Shaping a minibinder against a NifU family protein

The starting design was a 69-residue minibinder that laid its first strand alongside a strand of the target, a SUF system NifU family Fe-S cluster assembly protein from Verrucomicrobiota. All structures and outcomes here were computed, and none was checked by experiment.

Target sequence: MMDELAELYQSILLEHNKNPHNKKKIQCVSCSAEGYNATCGDEINVDLELDNDVIKDIGFTGQGCAISQASGSLMTLFVQGKPKQEAAELANKVIGMLAGDAPIDPAQWGDLAALGGVRQFPARIKCATLAWHALLSALKQ

Starting binder: DLFERRLFRLAEFISAEGIREKKEIIRLFNDFLKREKEDAFFISVEKDGTLRVTVYYRGREFIFDFPLQ

A model of the two together, with the target as the first chain:
Amino acid sequence: MMDELAELYQSILLEHNKNPHNKKKIQCVSCSAEGYNATCGDEINVDLELDNDVIKDIGFTGQGCAISQASGSLMTLFVQGKPKQEAAELANKVIGMLAGDAPIDPAQWGDLAALGGVRQFPARIKCATLAWHALLSALKQ
Amino acid sequence: DLFERRLFRLAEFISAEGIREKKEIIRLFNDFLKREKEDAFFISVEKDGTLRVTVYYRGREFIFDFPLQ
């Protein structure tokens, strides 16, 4: 039996871990936050440049498991260029999706659906949400 | 709630002891959450220079502000 969707999601996460988008320091930091996972030692720092309440640039740094790094990469792709209110709304939706048990529609979520597999492993949910919570903390500044 | 009581005691201890160093505050929260078998907290430095620590527990958000040295 072939599970092509699960293989696709694993390849998306692997690609984002190996070739992360926006894993960088940025030059002009308007706000930032750090996230820490005390049990596994994951760390992330998220820096934002805001221009008229739009995320003009975003970067993340840090270290951690493959899921936390891939989630950081995906997060930056999905929020760069958005108004900060839209980015916060997306972050809350992603956190809710990962914490819930509703079916995950790929048409709704795009590549973010690849994070959905962590719902099977409760300890991994916090790996997937770390970057999104750090984004929310940065945006509250 | 015992977790919430202990979390507020930690914040009160940090304030009462005059702990103002970012690395030490991070270490104290990290050690606390590890002992409580919880795992994530978030920090930011506010525009006025205070350190804000955010802890999420059972869908609730707990925010603590500490002066930095």

Binder Asp39, Phe41 and Ile43 made backbone hydrogen bonds with target Ala38, Tyr36 and Glu34, respectively. Binder Phe42 and Tyr56 rested against a target helix around His133. From the binder's second helix, Ile26 packed against target Tyr36 and Lys22 formed a salt bridge with target Glu34. Mutations below are all in the binder, and each variant was built on and compared with the best design so far, the parent sequence.

Variant 1 combined p.Lys37Gly, at a loop position without steady target contact, and p.Ile43Val, where isoleucine had packed against target Glu34 and Tyr36. The pair was predicted to be beneficial and became the parent sequence. Val43 kept its backbone bond and packing with Glu34 but lost Tyr36, while Gly37 made no lasting contact. Glycine may have eased the loop's turn, though neither mutation was tested alone.

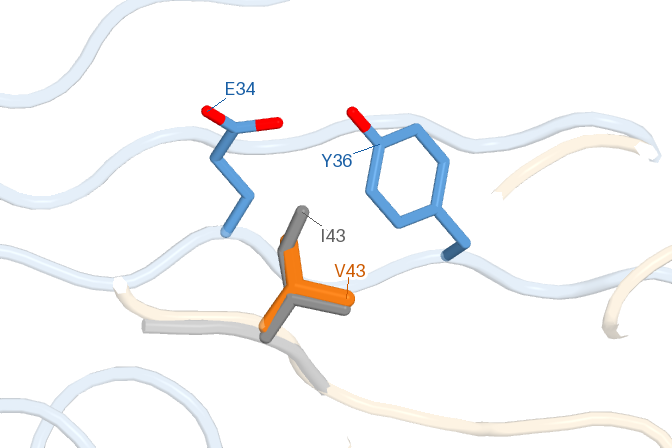
The p.Ile43Val site beside target Glu34 and Tyr36, with the old side chain gray, the new one orange and target residues blue. Each close-up shows one of several predicted models, with close polar atoms joined by dashes; the discussion ignores those that don't recur across predictions.

Variant 2 carried p.Glu38Ile, p.Asp39Thr and p.Val43Lys. Glu38 had only grazed the target, Asp39 had bonded to target Ala38 and formed a salt bridge with target Lys126, and Val43 had paired with target Glu34. Binding was predicted to weaken greatly, and no reliable pose emerged. Removing two acids near Lys126 may have contributed.

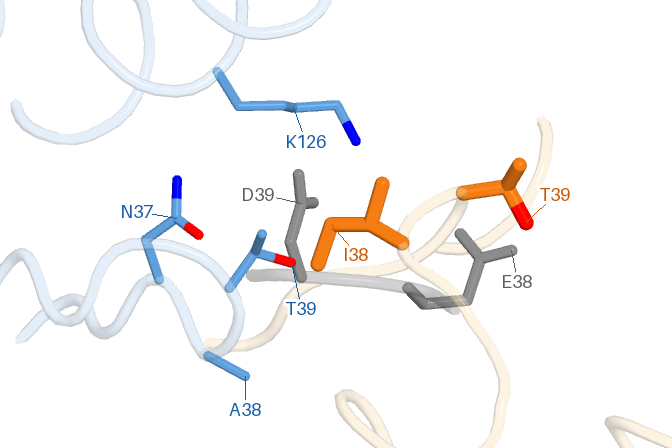
Mutations p.Asp39Thr and p.Glu38Ile, laid onto the parent's pose near target Ala38 and Lys126.

In variant 3, p.Asn30Lys replaced a helix residue lying against target Ala38, and p.Phe41Leu a strand residue paired with and packed against target Tyr36. This was predicted to be strongly deleterious. Lys30 reached Tyr36 and formed a salt bridge with target Glu43, and Leu41 kept the old contacts. Leucine may have covered the tyrosine less well than a ring, a loss that the new salt bridge could not offset.

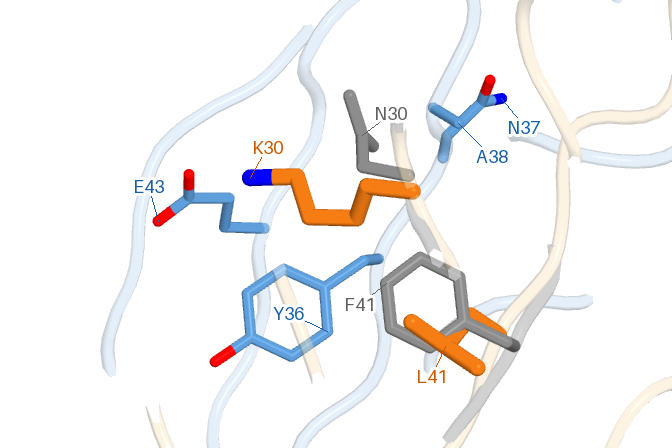
Mutations p.Phe41Leu and p.Asn30Lys with target Tyr36, Ala38 and Glu43.

Variant 4 joined p.Leu33Gln and p.Lys34Tyr, both at the fringe of target Ala38, with p.Phe42Ile, whose ring had lain on target Gly35, Leu130, His133 and Ala134. The prediction was weaker binding. Gln33 hydrogen-bonded to the target backbone and Tyr34 stayed peripheral, but Ile42 no longer reached Gly35 or Leu130, and binder Asp39 lost its backbone bond. Isoleucine perhaps filled the space between strand and helix less completely.

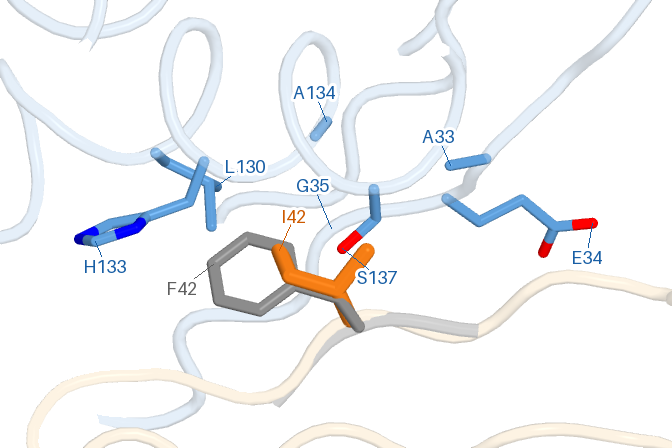
The p.Phe42Ile site among target Gly35, Leu130, His133 and Ala134.

Variant 5 paired p.Leu33Val, at that same fringe, with p.Asp39Lys, at the residue bridged to target Lys126. It was predicted to be deleterious. Val33 remained marginal, and Lys39 lost both the salt bridge and the backbone bond, plausibly because two positive charges now faced each other.

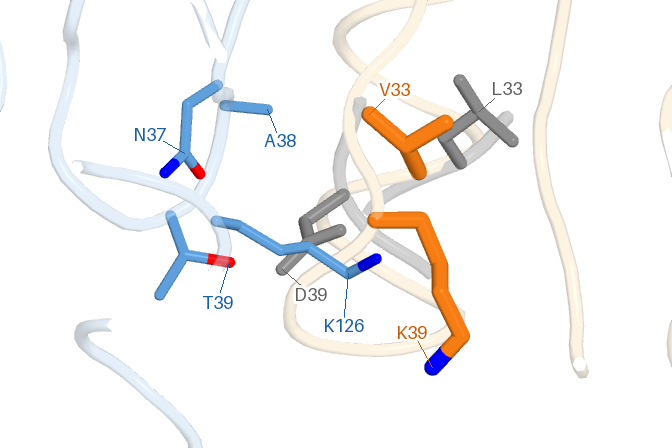
Mutations p.Asp39Lys and p.Leu33Val near target Ala38 and Lys126.

Variant 6, p.Phe42Tyr, added a hydroxyl to the ring between target Gly35 and the helix. Predicted to strengthen binding, it was carried forward. Tyr42 touched the same residues as phenylalanine had, so the contacts did not explain the gain.

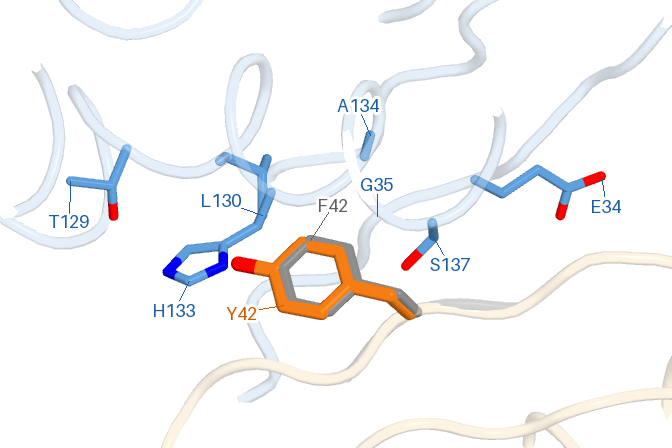
The p.Phe42Tyr site with target Gly35, Leu130, His133 and Ala134.

Variant 7 introduced p.Ser44Val, where serine had lain against target Ala33 and Gln141. The mutation was predicted to be beneficial and entered the parent sequence. The pose shifted, with the binder strand slipping by one residue: Val44 now paired with target Glu34, and Tyr42 with target Tyr36. Because side chains alternate between the faces of a strand, binder Phe41 and Val43 now faced the target helix. Binder Asp39 lost its backbone bond and salt bridge, while binder Glu38 gained a hydrogen bond to target Lys126. Valine's preference for strands and its larger nonpolar surface probably favored this new register.

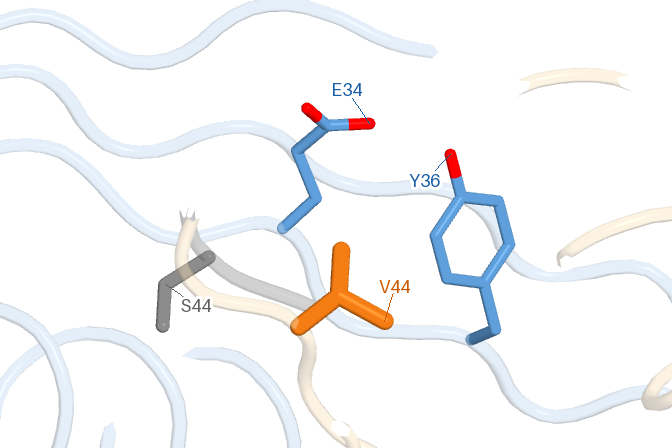
The p.Ser44Val site beside target Glu34 and Tyr36, with the old binder laid onto the new pose.

Variant 8 made three strand mutations, p.Phe41Leu, p.Tyr42Trp and p.Val45Ala. Phe41 had packed against target Asn37, Lys126, Leu130 and His133, Tyr42 against target Tyr36, and Val45 against target Ala33, Ser137 and Gln141. A large loss of binding was predicted. Leu41 and Trp42 kept their partners, but Ala45 lost Ser137, and binder Ile26, Asn30 and Lys34 lost their packing. Tryptophan may have pushed the binder helix away while the smaller residues left gaps.

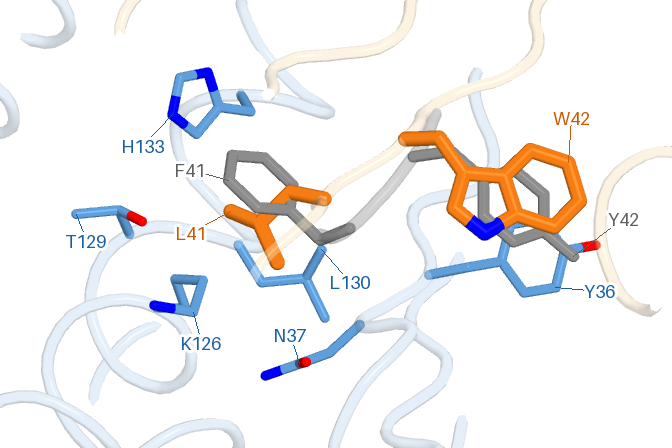
Mutations p.Phe41Leu and p.Tyr42Trp with target Tyr36, Leu130 and His133.

In variant 9, p.Leu33Phe enlarged a peripheral residue, and p.Val43Ser replaced a valine seated on target His133, Ala134 and Ser137. Together they were predicted to weaken binding. Phe33 still hardly met the target, and Ser43 traded the packing for a hydrogen bond to Ser137, probably a poor exchange in a sheltered site.

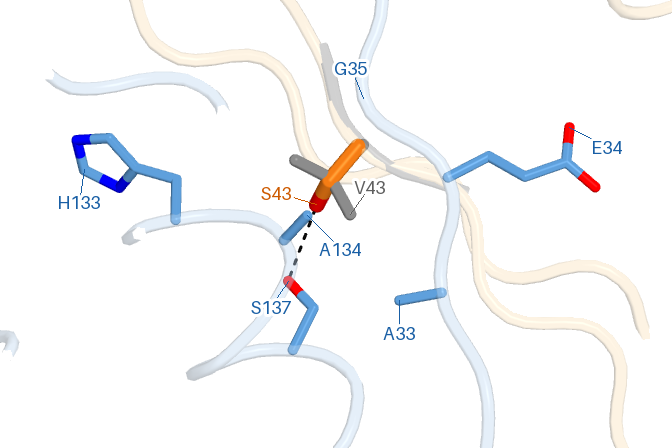
The p.Val43Ser site facing target His133, Ala134 and Ser137.

Variant 10, p.Glu46Lys, reversed the charge of a strand residue with no steady target contact. It was predicted to be deleterious. Lys46 found no partner either, but the pose moved and binder Asp39 regained its earlier contacts. The effect was presumably indirect, through how the strand settled.

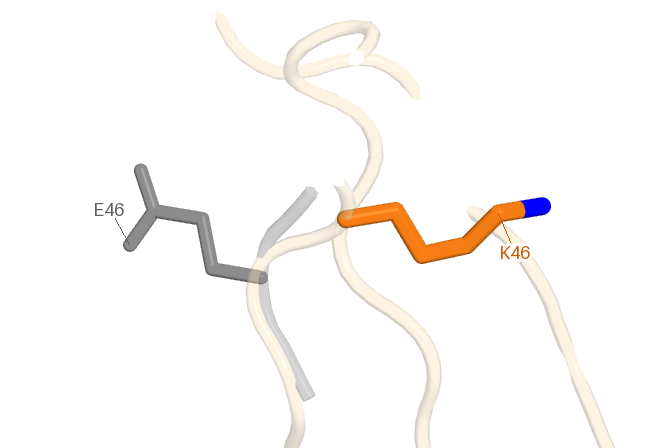
The p.Glu46Lys site, with the old binder laid onto the new pose and no target residue close enough to draw.

Variant 11 was p.Tyr56Phe, at a ring packed against target His133. It was predicted to be neutral, and the parent stayed. Phe56 kept the contact, suggesting that the hydroxyl contributed little.

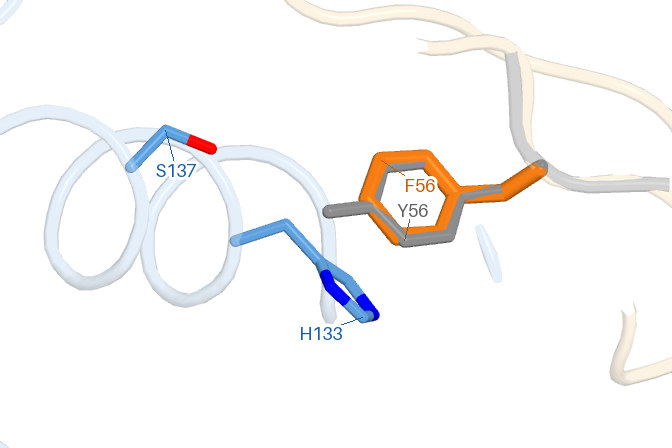
The p.Tyr56Phe site with target His133 and Ser137.

Variant 12, p.Arg6Lys, altered a first-helix residue that lay off the interface. Predicted binding was essentially unchanged, as suits a swap that kept the charge and made no contact.

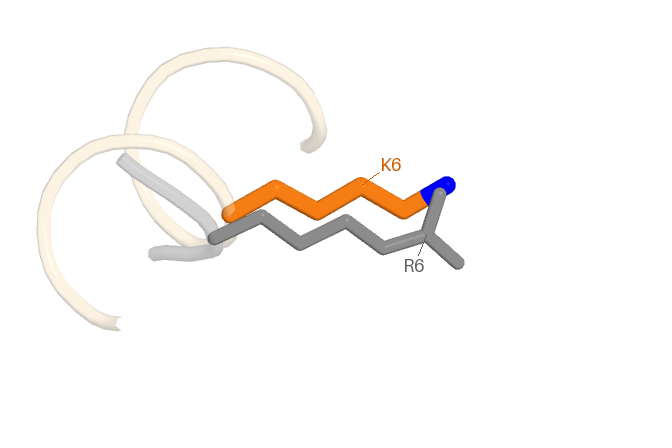
The p.Arg6Lys site, with no target residue close enough to draw.

Variant 13 applied p.Glu21Lys to a loop residue without a target partner. The prediction was neutral. Lys21 also stayed free, so charge there seemed unimportant.

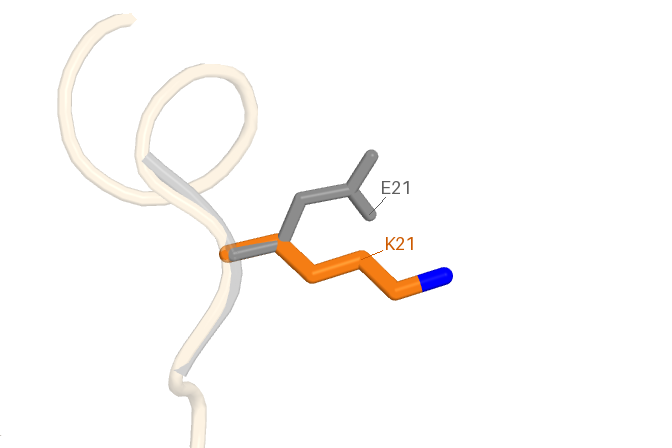
The p.Glu21Lys site, with no target residue near enough to show.

In variant 14, p.Glu38Leu replaced the residue whose backbone had hydrogen-bonded to target Lys126. No appreciable change in binding was predicted, and the parent was kept. Leu38 lost the bond and merely brushed target Thr39, implying that this bond was dispensable.

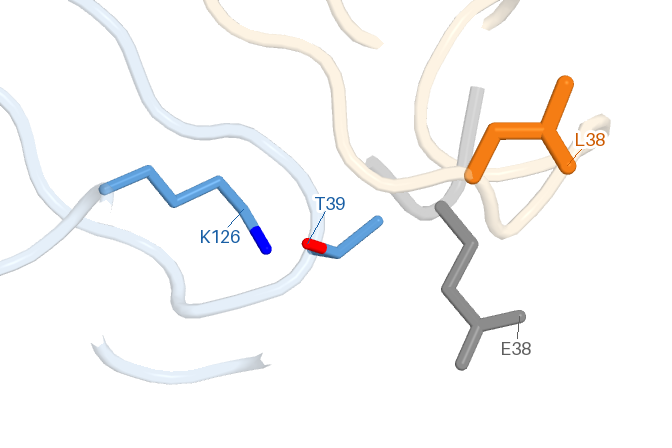
The p.Glu38Leu site near target Thr39 and Lys126.

Variant 15 combined p.Asp1Asn, off the interface, with p.Tyr42Phe and p.Tyr56Phe, at rings lying on target Tyr36 and His133, respectively. The set was predicted to be beneficial and became the parent sequence. Asn1 stayed free, both rings kept their contacts, and binder Asp39 recovered its salt bridge with target Lys126, although a few other contacts lapsed. Since p.Tyr56Phe alone had been neutral, the gain may have involved the other two. Position 42 had changed surroundings since variant 6, which could explain why phenylalanine now suited it.

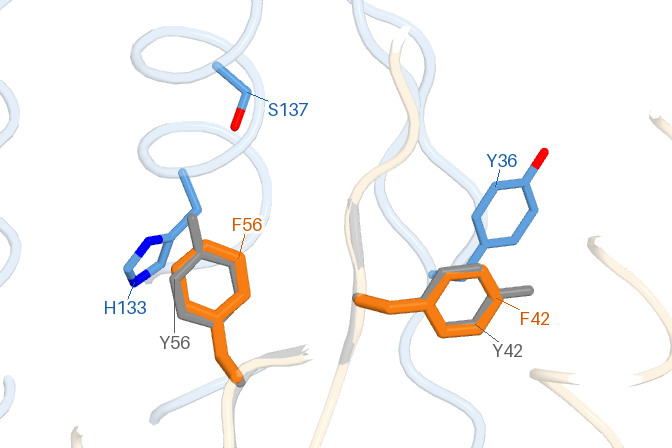
Mutations p.Tyr42Phe and p.Tyr56Phe with target Tyr36, His133 and Ser137.

Variant 16 carried p.Phe41Ile, at the ring against the target helix, and p.Val44Asn, at the valine paired with target Glu34. Binding was predicted to be much weaker. Ile41 kept the same neighbors, while Asn44 held the backbone bond but lost its packing. Asparagine's low strand propensity and the missing ring could both have mattered.

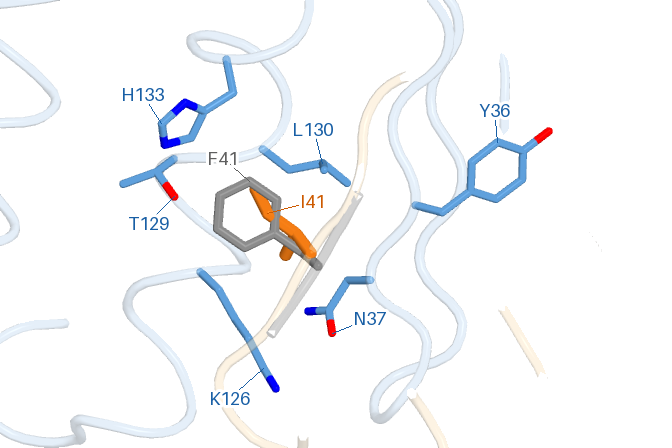
The p.Phe41Ile site with target Asn37, Lys126, Leu130 and His133.

Variant 17 brought together p.Phe41Glu, p.Val45Met and p.Lys47Arg. Phe41 had packed against the target helix and Val45 against target Ala33, Ser137 and Gln141, which Lys47 had only skimmed. The combination was predicted to be severely deleterious. Glu41 hydrogen-bonded to target Thr129 and His133, Met45 kept only Gln141, Arg47 stayed marginal, and the binder's Asp39 salt bridge disappeared. Burying a carboxylate beside target Leu130 likely cost more than its bonds returned.

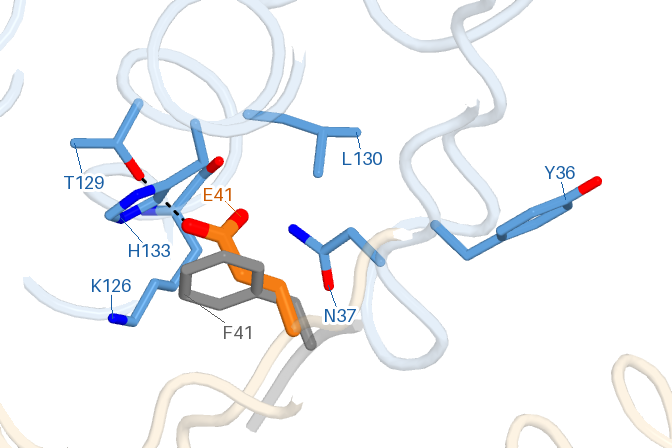
The p.Phe41Glu site with target Lys126, Thr129, Leu130 and His133.

Variant 18, p.Ile26Phe, enlarged the helix residue resting on target Tyr36. It was predicted to weaken binding sharply. Phe26 still touched Tyr36, but binder Asp39 lost its salt bridge. The ring was probably too bulky for this spot and disturbed the fit.

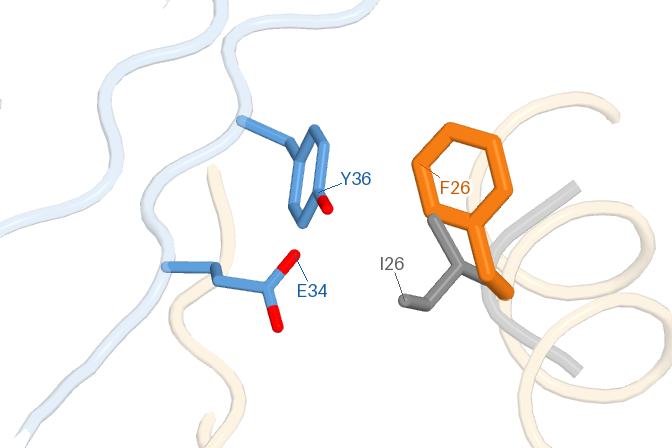
The p.Ile26Phe site beside target Glu34 and Tyr36.

The best design overall was variant 15, with a confidently modelled interface and far better predicted binding than the start. It retained p.Asp1Asn, p.Lys37Gly, p.Ile43Val, p.Ser44Val and p.Tyr56Phe, with position 42 back at phenylalanine.

Final binder: NLFERRLFRLAEFISAEGIREKKEIIRLFNDFLKREGEDAFFVVVEKDGTLRVTVFYRGREFIFDFPLQ

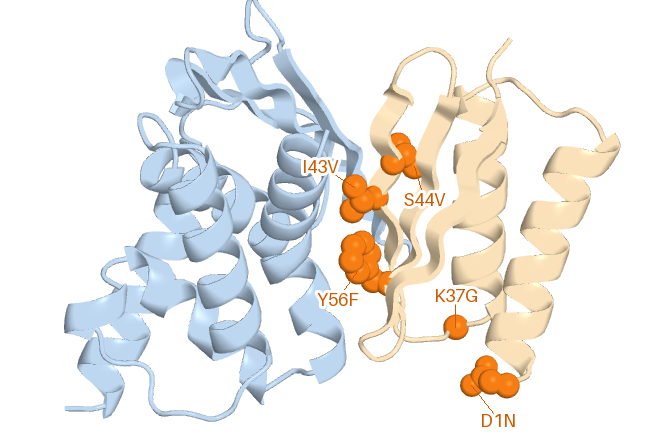
The final complex, with the target pale blue, the binder pale orange and side chains that differ from the start as orange spheres.

The predictions favored a binder strand that paired with target Tyr36 and Glu34 through Phe42 and Val44. On the strand's other face, they favored Phe41 against target Leu130 and His133, with compact, nonpolar valines at 43 and 45 covering target Ala134, Ser137 and Ala33. Around this core, binder Ile26 lay on target Tyr36, either phenylalanine or tyrosine at 56 met target His133, and binder Lys22 and Asp39 complemented the charges of target Glu34 and Lys126.

The predictions disfavored extra bulk at binder position 26 and lysine at 46. They also went against every variant that removed the ring at 41, placed lysine at 39, or put polar residues at 43 or 44, although those mutations always came with others. New hydrogen bonds and salt bridges did not rescue such variants, which suggested that well-fitted nonpolar packing along the paired strand mattered most.